Side-chain changes in a minibinder against a Bacteroidota peptidase M15A domain

The starting design was a helical minibinder of 63 residues, modelled with its second and fourth helices against a Peptidase M15A C-terminal domain-containing protein from Bacteroidota. All structures and binding effects described here were predicted by computation, and none was measured.

Target sequence: MYRYGAILCFLCLTSFCFSQAKVEPSKEYLLHLDAAKSHGVTLIKDQKQLNRLISKGSLVKVKQRGYGYRVTDLTHSHPYLVPQANKIVADIAREFVRITGQNFFVVTSLTRTLEDQKRLRKVNSNASVNDSSHNFGAAFDISYVRFNHQLQHNKKLEKHLEDVLQSFVRAGKIFYVKENKIKCFHVIVRQ

Starting binder sequence: MTKDEFLDKFKEAFGSFDKDDKNPRAFLIFIWENFGQEMADAYEKYGGDDIFFEYLEAREARQ

The predicted pose of the binder on its target:
């Protein structure tokens, strides 16, 4: 809520505050968010709600060590997804192994509560505190610079991983975004 | 790398990092690319995400 507060202080604040015209999210971002919301899980606000969803089986544990993938130590997300998204992680990893042999990729983020999201303090134009695809149990991040526990540039494995993701996009199973700042593929699972 | 050496480098890295970026995942990549592999490994070993948030809170308290 903006207000022209008291006098000259308000005018100084309005100079800084009035540059805050809200940035509209892109159509692509909204499409991805709608896909994340499509699995029947409402916005996950906090740990209590997360625990309830787990106990009901609405979210399932993602293996820390799966065939073709690993989950890193998570600091701001939880190793749980809706069942369909957990299956898609495993399916992507199986195809990655089929193409590349005995390699694994690393998942670096999974489900976030709104509480977790607030700790990240993101102010991006494409996100609000309430509207992250990670908040619905149907999105995860795969590092494209962590293969076989090595933080390194591996253009061959990165290309193969992206080729697998593209095949899942063509099959109508996911959307993804390549996030260069954090060197990950942000994957959103479709219904 | 010792924890003391890491913390000295951490202070330098934090001062150089985008002050508007509050994502510890972006900070780790920044460290990896600009300070090297040994510091990125130390970041994960010494709980760098928690230290990053402490630095953010301290900076915000000072303005």

The site consisted mostly of target loops. On binder helix 2, P24 rested against target L120, I29 against I182 and K183, and W32 against V145, L151, Q152 and H153. On helix 4, D49 hydrogen-bonded to target T75, and F53 met H76 and L120. Salt bridges joined binder D18 and D21 to target K181, E33 to K183, and E44 to R146.

The first design changed K to T at position 22 and E to D at position 57, and the pair was predicted to be tolerated, with little net effect. In the binder's loop, K22 had only grazed target L120 and R121, whereas T22 hydrogen-bonded to the L120 backbone and touched V123. On helix 4, D57 gained a salt bridge with target K122. Possibly offsetting these gains, binder F53 left target H76 and binder R25 approached the like-charged target R146. The starting design was retained.

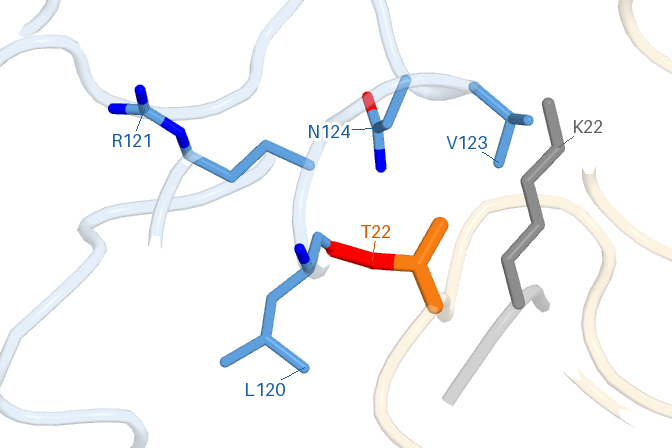
K to T at position 22 near target L120, R121 and V123, with the old side chain gray, the new one orange and target residues blue. These views use one predicted model apiece and draw its polar contacts as dashes; only those that persist from model to model count as bonds in the text.

Changing D to S at position 21, Q to L at position 37 and E to M at position 44 was predicted to be severely damaging. No reliable binding arrangement emerged. Q37, on helix 3, had scarcely reached target L151, so the likelier cause was removal of the negative charges that paired with target K181 and R146.

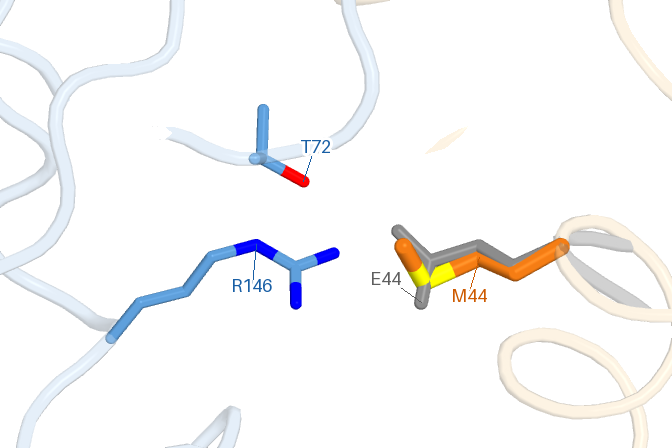
E to M at position 44 near target T72 and R146, with the variant superimposed on the earlier pose.

A design with D to P at position 21 and E to L at position 60 underperformed greatly in silico and could not be placed with confidence. E60 had held no lasting contact, which pointed toward position 21. Proline cannot pair with target K181 and may also have constrained the binder's loop.

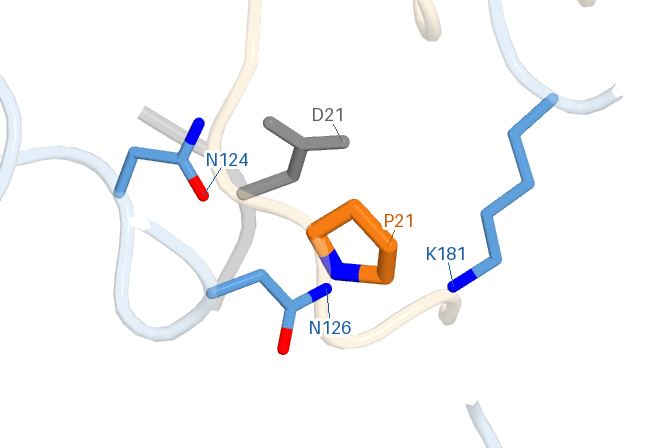
D to P at position 21 near target N124, N126 and K181.

Next came I to Q at position 29, E to D at position 33 and Q to G at position 37, together predicted to be highly damaging. The model gave no dependable complex. Glutamine put a polar group where isoleucine had covered target I182 and K183, aspartate shortened the reach toward K183, and glycine may have loosened helix 3.

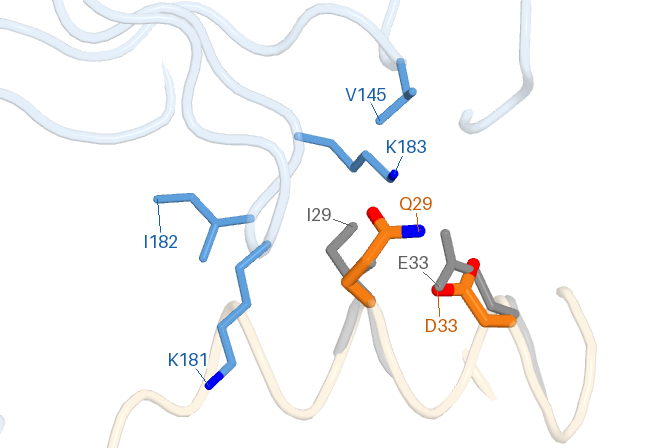
I to Q at position 29 and E to D at position 33 near target V145, I182 and K183, with the variant overlaid on the earlier pose.

With D to E at position 21, A to M at position 40 and E to R at position 44, the binder underperformed badly in silico. Its placement was again uncertain. Position 21 kept its charge, but arginine replaced the acidic partner of target R146, making repulsion plausible. Methionine also added bulk where alanine had just reached target L151.

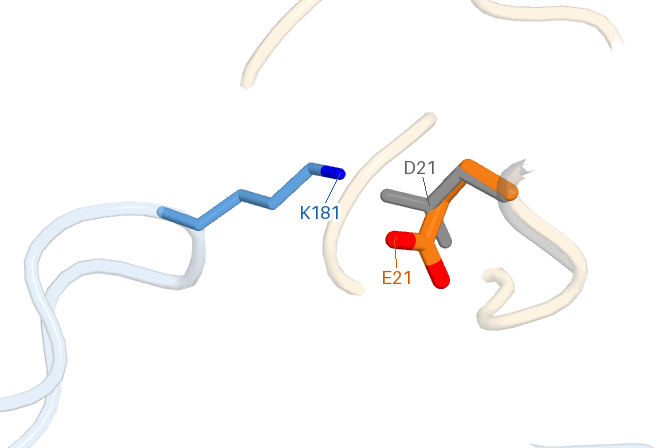
D to E at position 21 near target K181, with the variant superimposed on the earlier pose.

The combination of K to T at position 22 and N to D at position 23 outperformed the starting design in silico. The binder shifted, and T22 hydrogen-bonded to the backbone of target R119 and R121 while touching V123. Binder Q37 gained a hydrogen bond to the target L151 backbone, and binder R25 paired with target D141, though close to R112. D23 only brushed target L120 and I182. Exchanging a positive charge for a negative one in this loop may have suited the basic surface. This became the best design so far, and both changes were carried forward.

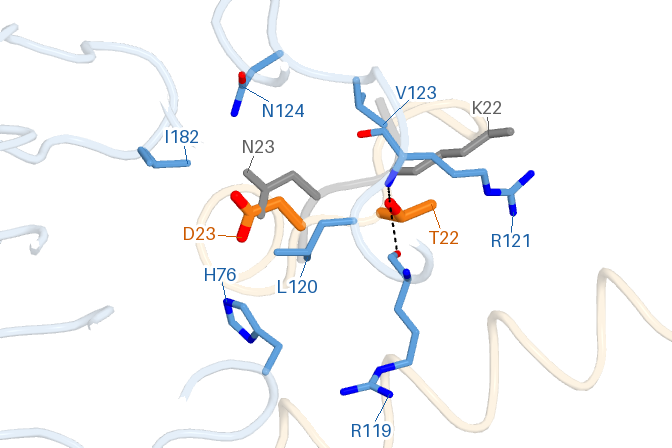
K to T at position 22 and N to D at position 23 near target R119, L120, R121 and I182.

On that background, R to E at position 25, F to L at position 53 and E to D at position 57 were predicted to be advantageous. E25, on helix 2, gave up the bridge to target D141 but escaped the like charge of R112, paired with R146 and stayed against I182. L53 kept target H76 and added R119. Where E57 had made no stable contact, D57 bridged to target R119 and R121, and binder D23 now paired with target K122. Better charge matching was a likely explanation, although no single change could be credited. All three were kept in the new best design so far.

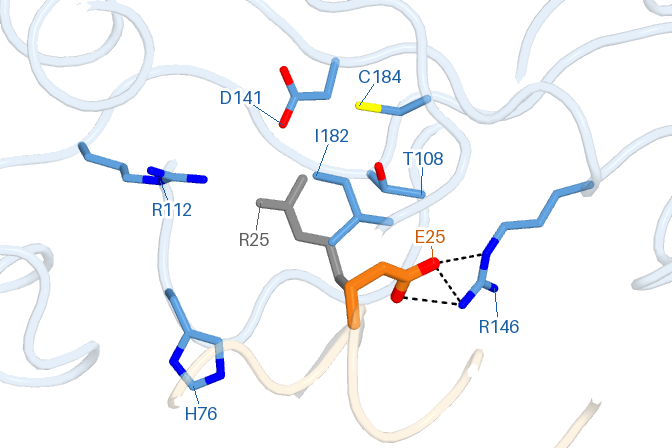
R to E at position 25 near target R112, D141, R146 and I182.

Changing G to N at position 15 and Y to A at position 55 gave a design that underperformed the best design so far in silico. Neither position, on helices 1 and 4, steadily touched the target before or after. Binder T22 nevertheless lost target R121, and D23 lost K122, perhaps through altered packing within the binder.

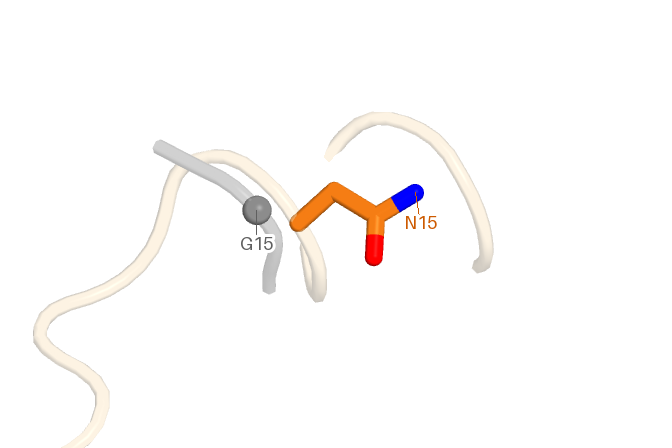
G to N at position 15, with no target residue close enough to show.

S to A at position 16, I to V at position 31 and K to E at position 45 were jointly predicted to be damaging. These residues also lacked stable target contacts, yet binder L53 and D57 lost target R119, and L56 lost R121. The contacts did not explain how the effect reached helix 4.

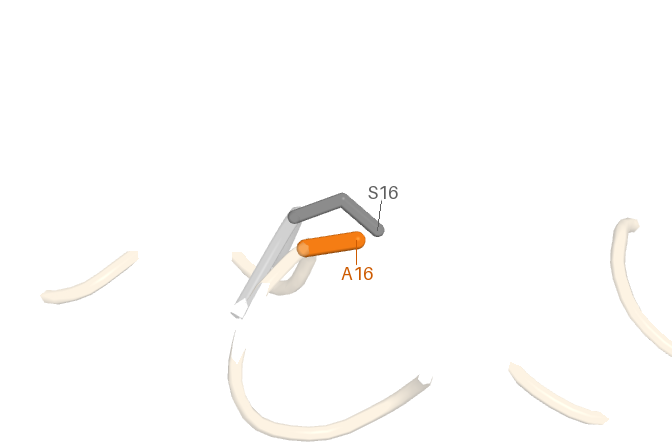
S to A at position 16, with no target residue near enough to draw.

The design carrying L to Y at position 56 and D to E at position 57 underperformed in silico. Leucine had lain against target R121, which tyrosine hardly reached, and glutamate made neither of aspartate's bridges to target R119 and R121. Because the charge was unchanged, side-chain length and fit seemed to matter here. New hydrogen bonds from binder T22 evidently did not compensate.

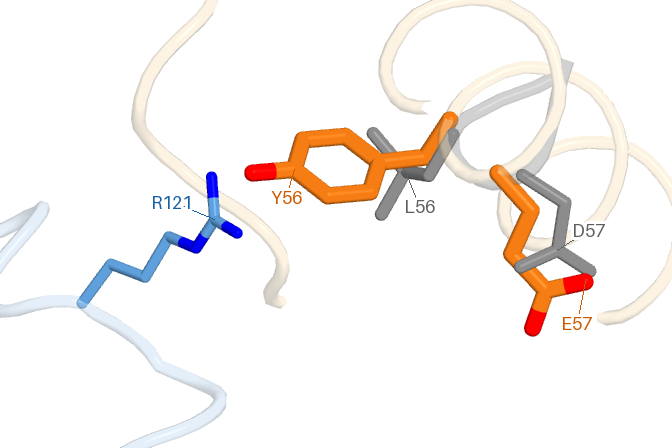
L to Y at position 56 and D to E at position 57 near target R121, with the old binder overlaid on the new pose.

Changes of E to P at position 44 and E to V at position 60 were predicted to be damaging. The glutamates had formed salt bridges with target R146 and R121, respectively, and neither uncharged replacement held a contact. Proline may also have disturbed helix 3.

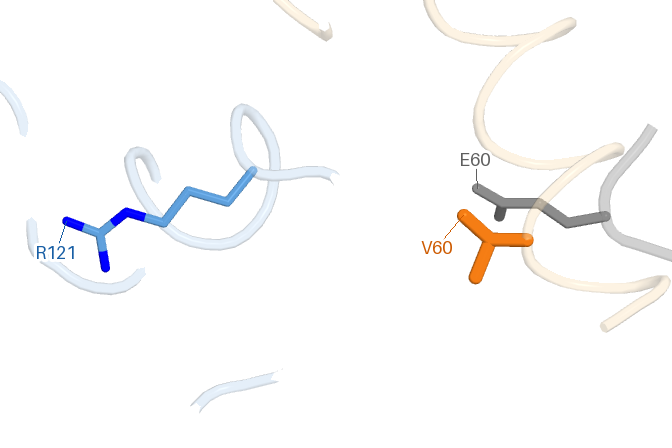
E to V at position 60 near target R121.

Pairing E to Q at position 33 with L to D at position 56 made the binder underperform by a wide margin in silico. Neutral Q33 lost the salt bridge with target K183. D56 traded leucine's contact with target R121 for a bridge to K122, while the binder shifted and D23 lost its own bridge to that lysine. An added acid thus did not guarantee a gain.

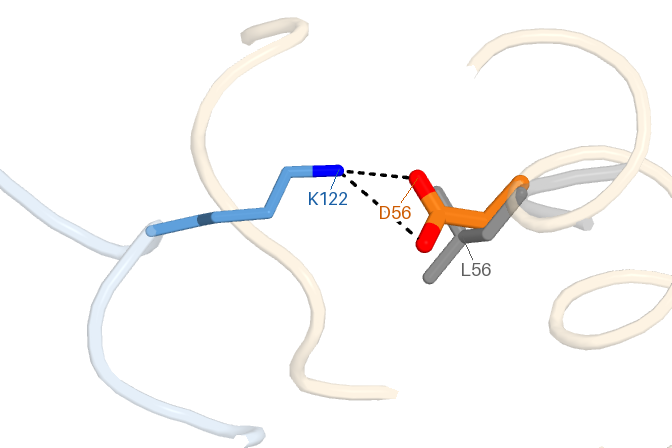
L to D at position 56 near target K122, with the old binder superimposed on the new pose.

D to Q at position 23 and A to L at position 40 were predicted to be strongly damaging. Q23 lost the pairing with target K122 and only skimmed I182. L40 made fuller contact with target L151, but binder I29, E44 and D49 lost contacts with target I182, R146 and T75. The larger side chain may have hindered seating elsewhere.

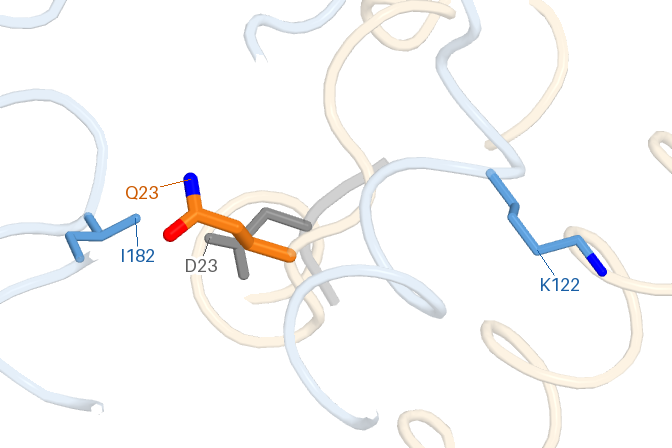
D to Q at position 23 near target K122 and I182.

Another design combined D to S at position 23, E to I at position 54 and D to N at position 57, and it underperformed sharply in silico. The salt bridges from position 23 to target K122 and from position 57 to R119 and R121 disappeared, as did slight contact between position 54 and R119. Binder L56 and E60 also left target R121. Asparagine resembles aspartate in size, which suggested that shape without charge was insufficient.

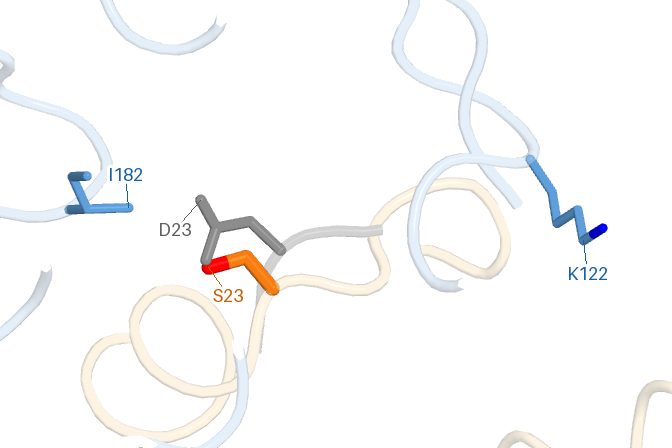
D to S at position 23 near target K122 and I182.

Replacing D with A at position 21 and E with K at position 33 was predicted to be very damaging. A21 lost the salt bridge with target K181 and merely grazed N124. K33 put a positive charge in place of the partner of target K183 and found no stable contact. The binder shifted, consistent with the loss of acidic anchors at these lysines.

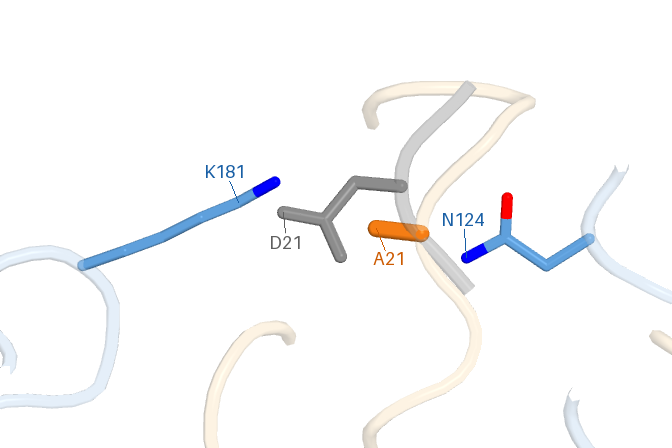
D to A at position 21 near target N124 and K181.

With D to N at position 18, A to L at position 26 and E to Q at position 33, the design underperformed in silico. L26, on helix 2, lay more fully against target K181 and I182 than alanine had. However, the amides N18 and Q33 kept only faint contact with target K181 and K183, and the pose moved. The added nonpolar contact apparently did not make up for the lost salt bridges.

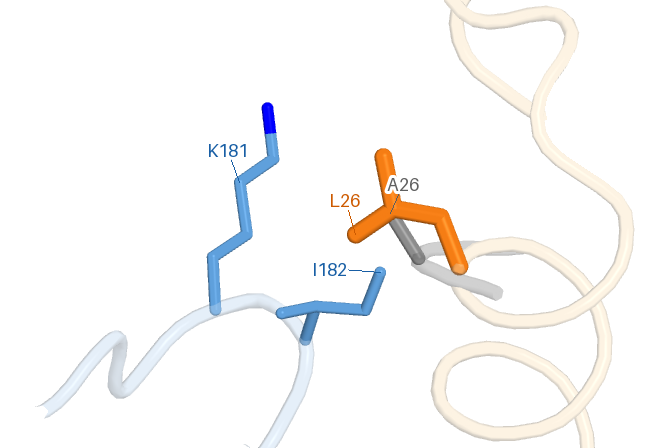
A to L at position 26 near target K181 and I182.

On helix 4, L to F at position 53, E to R at position 54 and L to F at position 56 were predicted to be heavily damaging. F53 kept target H76 but lost R119, and F56 lay against target K122 instead of R121. R54 made no lasting contact and added positive charge near target R119. Either the rings or the charge reversal could have been responsible.

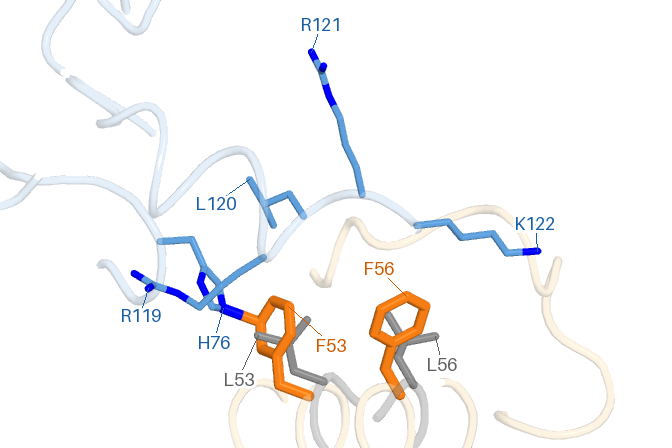
L to F at positions 53 and 56 near target H76, R119, R121 and K122.

A design with E to R at position 25, L to M at position 53 and D to A at position 57 underperformed substantially in silico. R25 recovered the bridge to target D141 but lost R146 and again sat near the positive R112. M53 retained only target H76, and A57 could not bridge to R119 or R121. This reinforced the value of E25, L53 and D57 as a group.

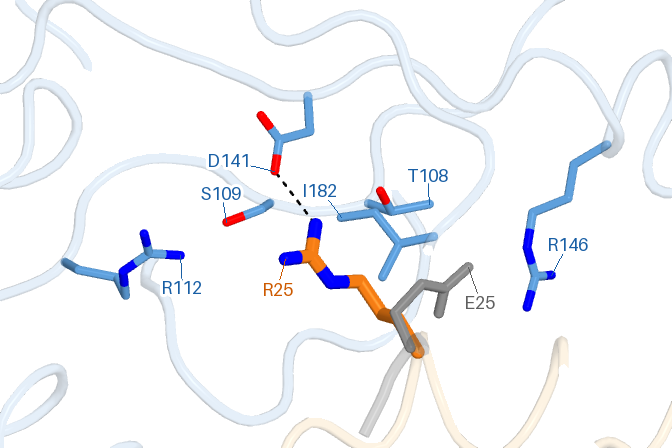
E to R at position 25 near target R112, D141, R146 and I182.

The best design overall was the seventh, which carried T22, D23, E25, L53 and D57. It far outperformed the starting design in silico, and its interface was predicted with confidence.

Final binder sequence: MTKDEFLDKFKEAFGSFDKDDTDPEAFLIFIWENFGQEMADAYEKYGGDDIFLEYLDAREARQ

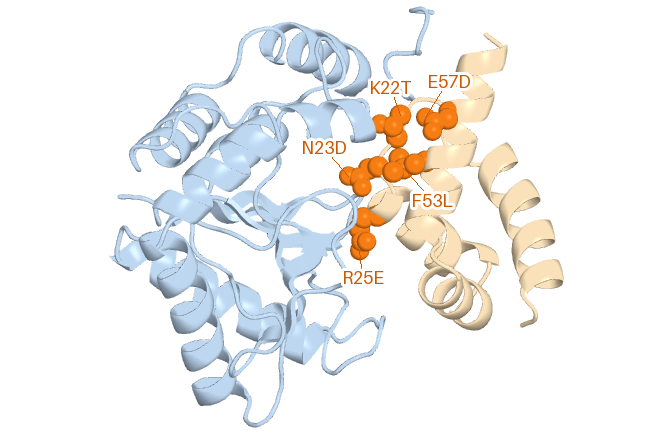
The final complex, with the target pale blue, the binder pale orange and side chains that differ from the start shown as orange spheres.

The predictions favored an acidic binder face matched to the target's lysines and arginines. Binder D18 and D21 paired with target K181, D23 with K122, E25 and E44 with R146, E33 with K183, D57 with R119 and R121, and E60 with R121. They also favored a small polar residue at position 22, where threonine hydrogen-bonded to the target backbone, and leucines at positions 53 and 56 against target H76, R119 and R121. Binder I29 on target I182 and W32 on the patch around L151 supplied nonpolar contact, and D49 bonded to target T75, although W32 and D49 were never varied.

The predictions disfavored neutralizing or reversing the interface acids, lengthening D57, and placing aromatic rings at positions 53 and 56. Changes away from the interface could also be costly. Because every design combined several changes, these preferences were better supported as a pattern than for any one residue.